# Substitutions in a nanobody against a Leptospira metal-sensitive transcriptional regulator

Target sequence, possibly a single domain of the regulator: MAISEEKTKLVHRLNRIQGQLQAIKNSILNEETDCENAILLLKASQQAMKKFGEAYIQDHLETCFKEKKSQTHLEADVKKAIKAAFNL

Starting nanobody (VHH) sequence: DVQLVESGGGLVQPGGSLRLSCAASGDISGDYNMGWYRQAPGKQRELVATINDEDDPAYADSVKGRFTISRDNAKNTVYLQMNSLRPEDTAVYYCNAFVFNGGGRLEEYWGQGTLVTVSS

Predicted starting complex, target first:
């Protein structure tokens, strides 16, 4: 089964975040690197994770609308997504 | 295999501008994170700016408001626009990327560096 283009983009977001985390690991293991580099990468990775969460929730909502669910099911799915977004 | 090639360095007066480019070529998946580092003589290598995608940049405090990182995914190129340059910006600037290869391994790449000299 082919992975959708949108799910591929979500995985790519995670791949880039993994690169940021690896850079933090390298910064810790390399005595030549200032701790300020790791903190900047940490802040950038936090922002990237929030953006991933937003994209993930958006993709979930789009899937729900395409599944031809009843109005009651769509309302429930939207409420779950809003609750998840506020917990980011 | 991936190669990173920096360009755009040179000598510039204080208050001037330069634009650095880092072109990625070779076997890349297109889902890579890019960063610019700099190293002045006798100092530790400093992360200057990083970008995950076109609208998600982050900057060191020393360059905020003066430097802008951007990427062009069609060209696999990342840019660093450096404005209001100061003598303390003098350094060798390196681009860096973490790239997943075709086997799912995360690999780190560095360019060879481009010298920026800011001097009256």
């Amino acid at each position: 089964m082919a992975i959708s283009e949108e799910k591929t983009k979500l995985v790519h977001r995670l791949n880039r975040i993994q690169g940021q985390l690896q850079a933090i690991k390298n910064s810790i293991l390399n005595e030549e690197t200032d701790c300020e580099n790791a903190i900047l990468l940490l802040k950038a990775s936090q922002q990237a994770m929030k953006k991933f969460g937003e994209a993930y929730i958006q993709d979930h909502l789009e899937t729900c609308f395409k599944e031809k669910k009843s109005q009651t099911h769509l309302e429930a799915d939207v409420k779950k997504a809003i609750k998840a977004a506020f917990n980011l | 295999d991936v190669q990173l090639v920096e360009s755009g360095g040179g000598l510039v007066q204080p208050g001037g501008s330069l634009r650095l480019s880092c072109a990625a070529s070779g076997d890349i998946s297109g889902d890579y994170n890019m960063g610019w580092y700099r190293q002045a003589p006798g100092k530790q290598r400093e992360l200057v700016a990083t970008i995950n995608d076109e609208d998600d940049p982050a900057y060191a405090d020393s360059v905020k408001g003066r430097f802008t990182i951007s990427r062009d995914n069609a060209k696999n190129t990342v840019y660093l626009q450096m404005n209001s340059l100061r003598p303390e910006d003098t350094a060798v600037y390196y681009c860096n990327a973490f790239v997943f290869n075709g086997g799912g391994r995360l690999e780190e790449y560095w360019g060879q560096g481009t010298l920026v000299t800011v001097s009256s």

The site was largely helical and comprised two stretches of the target, His12 to Asn26 and Thr33 to Lys51. The nanobody's CDR1 and CDR3 loops faced the first, its framework residues Arg45 and Leu47 met the second, and CDR2 reached both. Residues are numbered sequentially along each chain, not by an antibody scheme.

All structures and binding effects were predicted by computation, and none was measured. Each variant was made by substituting nanobody residues in the baseline, the best design up to that point, and was compared with it.

## Asp31 to Gln, Asn52 to Pro, Asp53 to Gly and Phe98 to Leu

In the starting nanobody, Asp31 hydrogen-bonded to the target's Asn15, Asn52 to its Arg16 and Gln20, and Asp53 formed a salt bridge with its Arg13. Phe98 lay against target Gly19, Gln22 and Ala23. The variant ranked far worse and could not be placed reliably on the target. All three loops had changed, so no single substitution could be blamed.

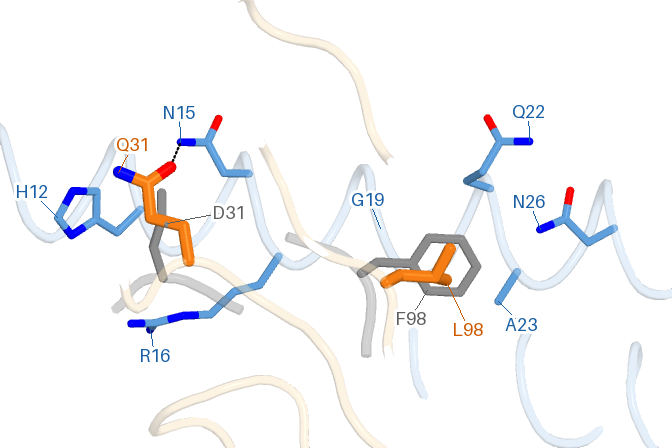
Phe98 to Leu and Asp31 to Gln near target Asn15, Gly19 and Ala23, with old side chains gray, new ones orange and target residues blue. The close-ups each come from a single predicted structure, whose polar contacts are dashed; a bond that most other predictions lack is treated as absent in the text.

## Tyr32 to Thr

Tyr32, in CDR1, only grazed the target's Arg16. With threonine there, the modelled interface deteriorated sharply, leaving no dependable pose. So slight a contact did not explain the loss; the tyrosine may instead have supported the shape of the loop.

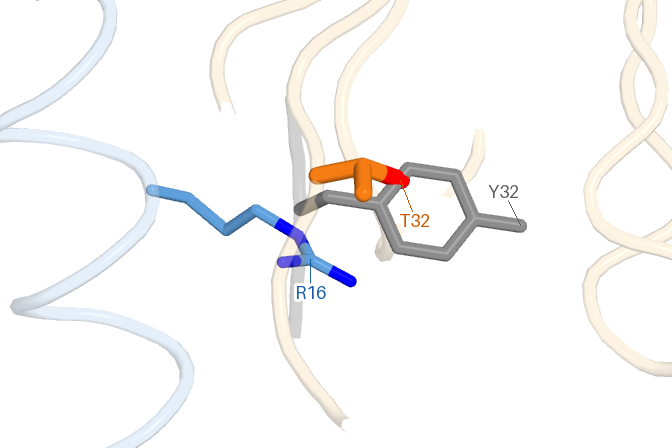
Tyr32 to Thr beside target Arg16.

## Asp53 to Glu and Asp56 to Lys

These CDR2 aspartates faced basic target residues, Asp53 pairing with Arg13 and Asp56 resting against Lys51. The variant ranked far worse, and its binding mode was uncertain. Lysine may have been repelled by this positive surface, or the longer glutamate may have misplaced its charge.

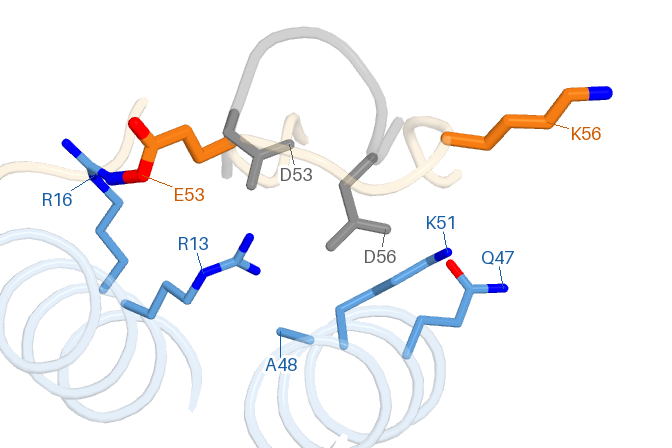
Asp53 to Glu and Asp56 to Lys near target Arg13, Arg16 and Lys51.

## Phe100 to Leu and Leu106 to Phe

Before this exchange within CDR3, Phe100 touched the target's Asn15 and Gln18, and Leu106 its Gly19 and Gln22. The modelled interface improved, and both substitutions entered the baseline.

Leu100 retained contact with target Asn15, while Phe106 spanned all four residues. Elsewhere, Asp31 gained a hydrogen bond to target His12 and a salt bridge to Arg16, although Asp53 lost its bridge to Arg13. A glycine such as Gly19 leaves a shallow patch on a helix that could suit a flat ring, but neither substitution was tested alone.

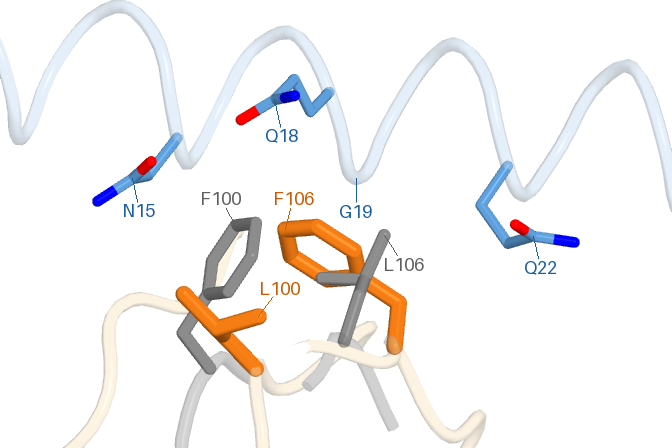
Leu106 to Phe and Phe100 to Leu with target Asn15, Gln18, Gly19 and Gln22.

## Tyr32 to Phe, Ala58 to Val, Tyr59 to Phe and Phe106 to Leu

Tyr32 and the CDR2 residue Tyr59 brushed target Arg16 and Leu40, respectively. Ala58 sat against target Ala44, and Phe106 covered the Gly19 patch. This combination ranked worse. Val58 additionally reached target Leu40, but Leu106 fell short of Asn15, and the nanobody's Asn33 lost a hydrogen bond to the backbone of target Arg16. Reduced coverage at position 106 was one plausible cause, and the missing Tyr32 hydroxyl another.

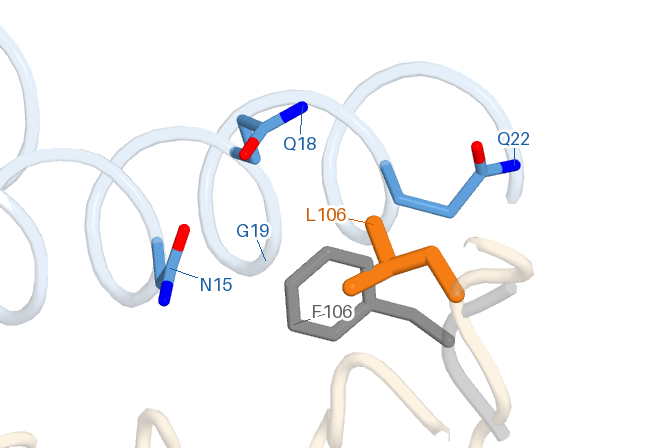
Phe106 to Leu with target Asn15, Gln18, Gly19 and Gln22.

## Asp31 to Ala and Phe106 to Tyr

Asp31 made polar bonds to the target's His12, Asn15 and Arg16, while Phe106 lay further along that helix. The variant ranked far worse and yielded no trustworthy complex. Alanine cannot make those side-chain bonds, which probably mattered, although the added hydroxyl at position 106 may also have interfered.

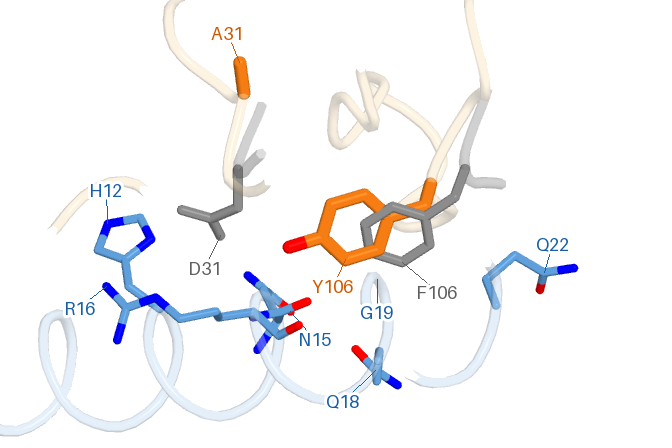
Phe106 to Tyr and Asp31 to Ala near target His12, Asn15, Arg16 and Gly19.

## Ala58 to Tyr, Tyr59 to Leu, Leu100 to Phe and Phe106 to Tyr

Ala58 met target Ala44, and Tyr59 skimmed Leu40; Leu100 and Phe106 shared contact with target Asn15. The modelled interface deteriorated greatly, and new contacts could not be assigned. Three of the side chains had grown, making crowding a possible explanation.

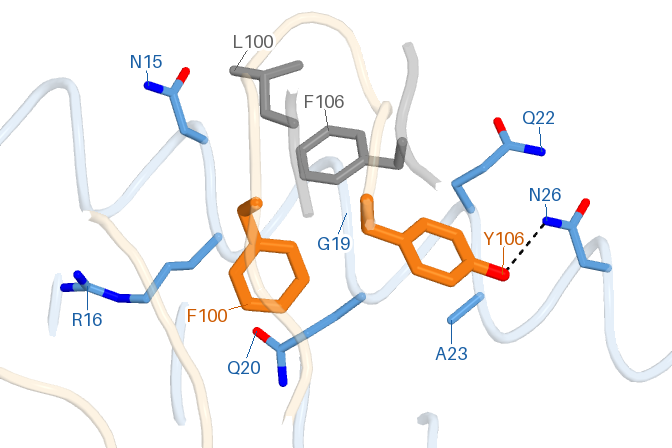
Phe106 to Tyr and Leu100 to Phe near target Asn15, Gly19 and Gln22.

## Asn52 to Ile, Ala58 to Val, Val99 to Arg and Leu100 to Tyr

Asn52 hydrogen-bonded to the target's Gln20, Ala58 touched its Ala44 and Leu100 its Asn15, while Val99 had no lasting contact. The ranking was essentially unchanged, and the baseline was kept. Ile52 reached target Ala44 and Ala48, Val58 stayed on Ala44, Arg99 grazed Gly19, and Tyr100 moved to Gln18 and Gln22. Asp31 lost its bridge to target Arg16, so gains and losses may have cancelled.

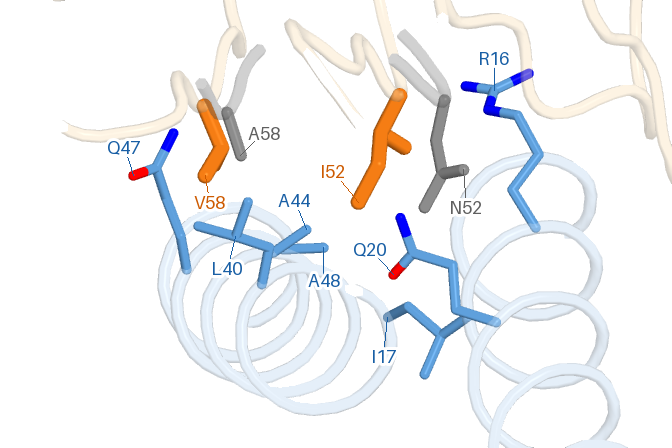
Asn52 to Ile and Ala58 to Val near target Gln20, Ala44 and Ala48.

## Asp31 to Asn, Tyr59 to Lys, Phe98 to Gln and Phe106 to Val

Asp31 bonded to target His12, Asn15 and Arg16, Tyr59 lightly touched Leu40, and the two phenylalanines covered the target helix from Asn15 to Asn26. Replacing them gave a design that ranked far worse, with no credible pose. Removing both rings and a negative charge probably cost packing and electrostatic attraction together.

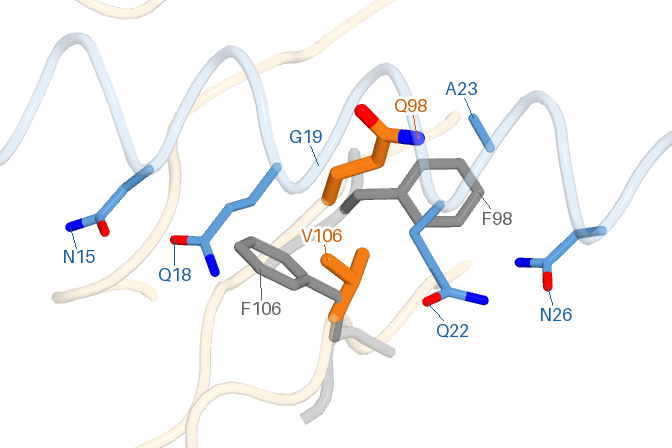
Phe106 to Val and Phe98 to Gln near target Gly19, Gln22 and Ala23.

## Asp53 to Glu, Ala58 to Asp, Phe98 to Tyr and Phe106 to Leu

In this baseline Asp53 paired with the target's Arg16, Ala58 faced its Ala44, and both phenylalanines touched its Gly19 and Gln22. The result ranked far worse, and the nanobody's placement was unresolved. A carboxylate beside the nonpolar Ala44 could have been costly to desolvate, though any of the four substitutions may have contributed.

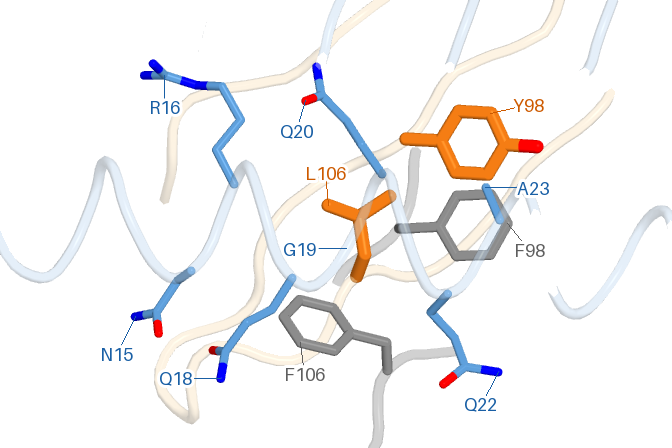
Phe106 to Leu and Phe98 to Tyr near target Gly19, Gln22 and Ala23.

## Asn52 to Ile

Asn52, in CDR2, lay against the target's Arg16 and Gln20 and hydrogen-bonded to the latter. On its own, isoleucine ranked better, and it was carried forward.

Ile52 gave up that hydrogen bond but still touched both residues, reached target Ala48 and made a backbone hydrogen bond with Arg16. Nearby, Gly30 gained a backbone bond with target Arg16 and Asp53 recovered its bridge to Arg13, while Asp31 lost its bridge to Arg16. Nonpolar packing between the two target stretches appeared to be worth more than the amide's bond. The accompanying substitutions had presumably masked this benefit earlier.

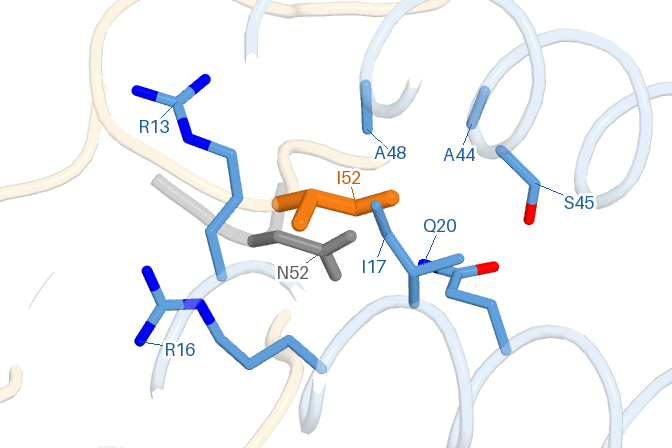
Asn52 to Ile among target Arg16, Gln20, Ala44 and Ala48.

## Tyr59 to Leu

Tyr59 made only glancing contact with target Leu40. The variant ranked level with the baseline and was not retained. Leu59 touched the same residue just as lightly, suggesting that the ring contributed little here.

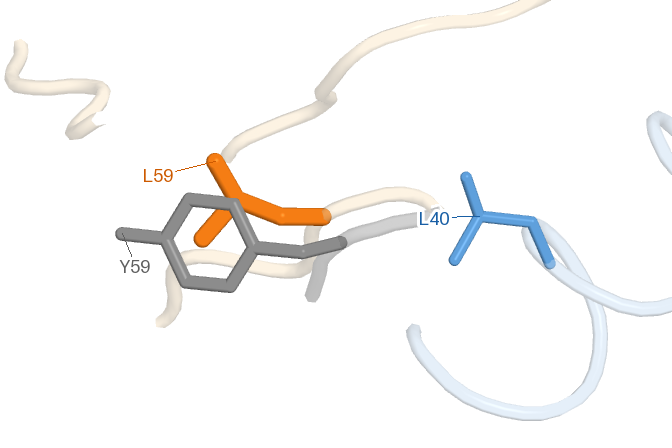
Tyr59 to Leu beside target Leu40.

## Gly30 to Glu and Asp55 to His

Gly30, in CDR1, had a backbone hydrogen bond with target Arg16, and Asp55, in CDR2, a salt bridge with Arg13. The ranking hardly moved, so the baseline stood. Glu30 kept the backbone bond and added contact with target His12, whereas His55 merely brushed Lys51 and Asp56 lost a bridge to Arg13. The new packing may have offset the lost charge pairs.

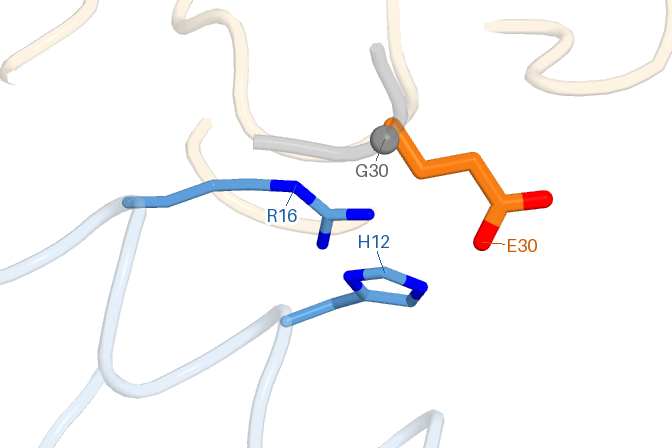
Gly30 to Glu with target His12 and Arg16.

## Tyr32 to Phe and Asp55 to Met

Tyr32 lay just within reach of target Arg16, and Asp55 paired with Arg13. Here the modelled interface deteriorated. Met55 made a backbone hydrogen bond with target Lys51, but neither it nor Asp56 bridged to Arg13, and Gly30 lost its bond with Arg16. Since the His55 variant had shed the same bridges without a net penalty, a disturbance of CDR1 may have contributed.

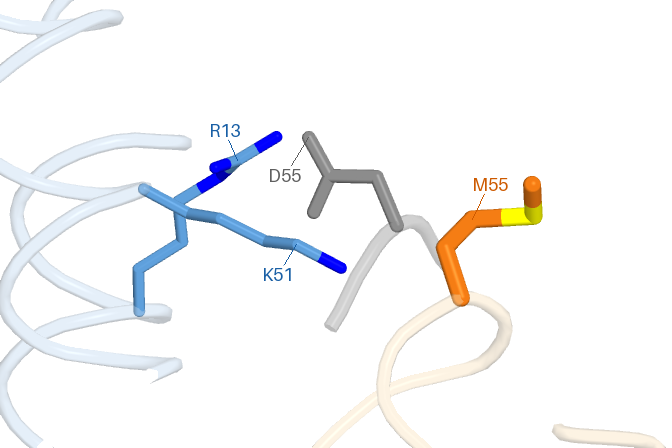
Asp55 to Met with target Arg13 and Lys51.

## Tyr32 to Pro and Phe98 to Asp

Tyr32 grazed the target's Arg16, while Phe98 rested on its Gly19, Gln20 and Ala23. The pair ranked worse. Asp98 stayed on that patch and hydrogen-bonded to target Asn26. Pro32 still skimmed target Arg16, but the nanobody's Gly30 and Asn33 both lost hydrogen bonds to that residue. Proline may have distorted CDR1, and aspartate probably replaced the ring's nonpolar surface poorly.

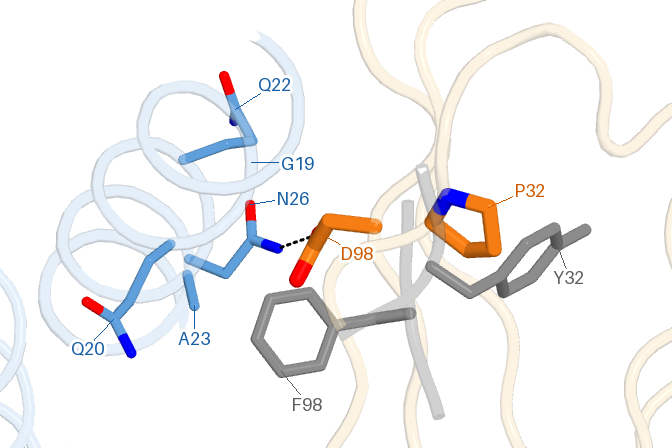
Phe98 to Asp and Tyr32 to Pro with target Gly19, Ala23 and Asn26.

## Asp31 to Leu and Asp53 to Arg

Asp31 hydrogen-bonded to the target's His12 and Asn15, and Asp53 bridged to its Arg13 and Arg16. A large deterioration of the modelled interface followed, without a reliable pose. Leucine offers no side-chain hydrogen bonds, and arginine would bring positive charge to two target arginines; either could account for the result.

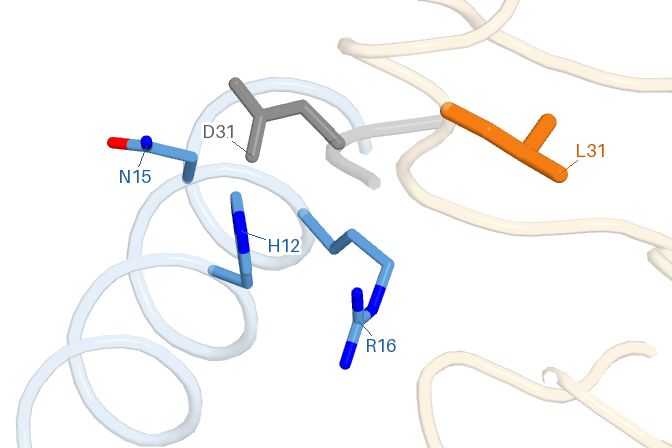
Asp31 to Leu, laid onto the earlier design's pose, with target His12, Asn15 and Arg16.

## Gly30 to Pro, Pro57 to Ala, Ala58 to Val and Asn101 to Thr

Gly30 and Pro57 made backbone hydrogen bonds with target Arg16 and Gln47, respectively. Ala58 touched target Ala44, and Asn101, in CDR3, had no persistent contact. The variant ranked better, and all four substitutions were kept.

Pro30 preserved the backbone bond and added packing against target His12. Val58 remained on Ala44, while Ala57 and Thr101 made no stable contact. Ile52 left target Gln20 for Gln47 and Lys51, Asp53 exchanged its bridge to Arg16 for one to Lys51, and Asp55 lost its bridge to Arg13. Stiffening CDR1 while freeing CDR2 may have improved the fit, but individual contributions were not separated.

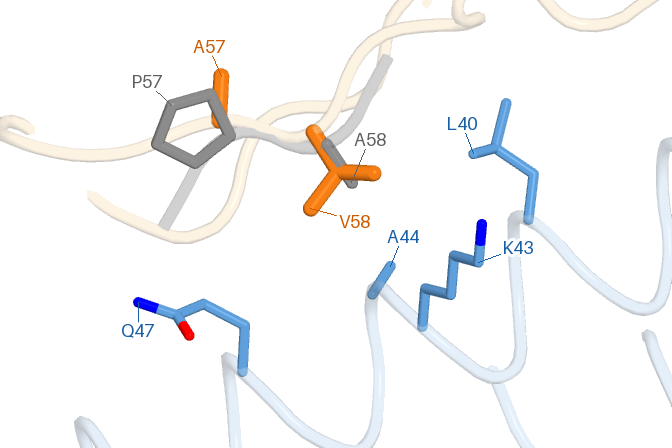
Ala58 to Val and Pro57 to Ala near target Leu40, Lys43, Ala44 and Gln47.

## The combined substitutions

The best design overall had this sequence: DVQLVESGGGLVQPGGSLRLSCAASGDISPDYNMGWYRQAPGKQRELVATIIDEDDAVYADSVKGRFTISRDNAKNTVYLQMNSLRPEDTAVYYCNAFVLTGGGRFEEYWGQGTLVTVSS

It carried Gly30 to Pro, Asn52 to Ile, Pro57 to Ala, Ala58 to Val, Phe100 to Leu, Asn101 to Thr and Leu106 to Phe. It ranked far better than the starting nanobody, and its interface was predicted with confidence.

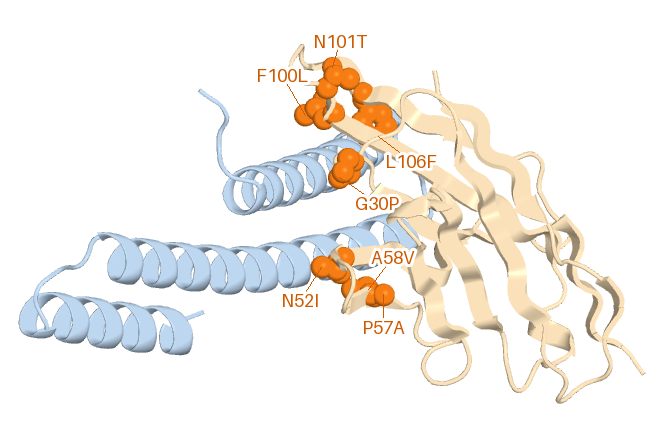
The final complex, with the target pale blue, the nanobody pale orange and side chains that differ from the start as orange spheres.

The predictions favored aspartates facing the target's polar, basic surface: Asp31 at His12 and Asn15, and Asp53 at Arg13 and Lys51. They also favored phenylalanines at nanobody positions 98 and 106, over the target helix from Gly19 to Ala23. Every variant that removed one of these four residues ranked worse or far worse, although always alongside other substitutions. The clearest single gain came from nonpolar Ile52, which finally lay against target Ala44, Gln47, Ala48 and Lys51. The unchanged Asn33 bonded to target Arg16 and Gln20, and framework Leu47 covered Asn37, Leu40 and Leu41.

The favored binder also kept Tyr32 despite its scant contact, and had a compact nonpolar residue at position 58, whereas position 59 tolerated leucine. On the same computed evidence, the changes to avoid were replacing Tyr32 or Asp31, altering the two CDR3 phenylalanines, lengthening or neutralizing Asp53, introducing positive charge at 53 or 56 and, more tentatively, placing a bulky or charged side chain at 58.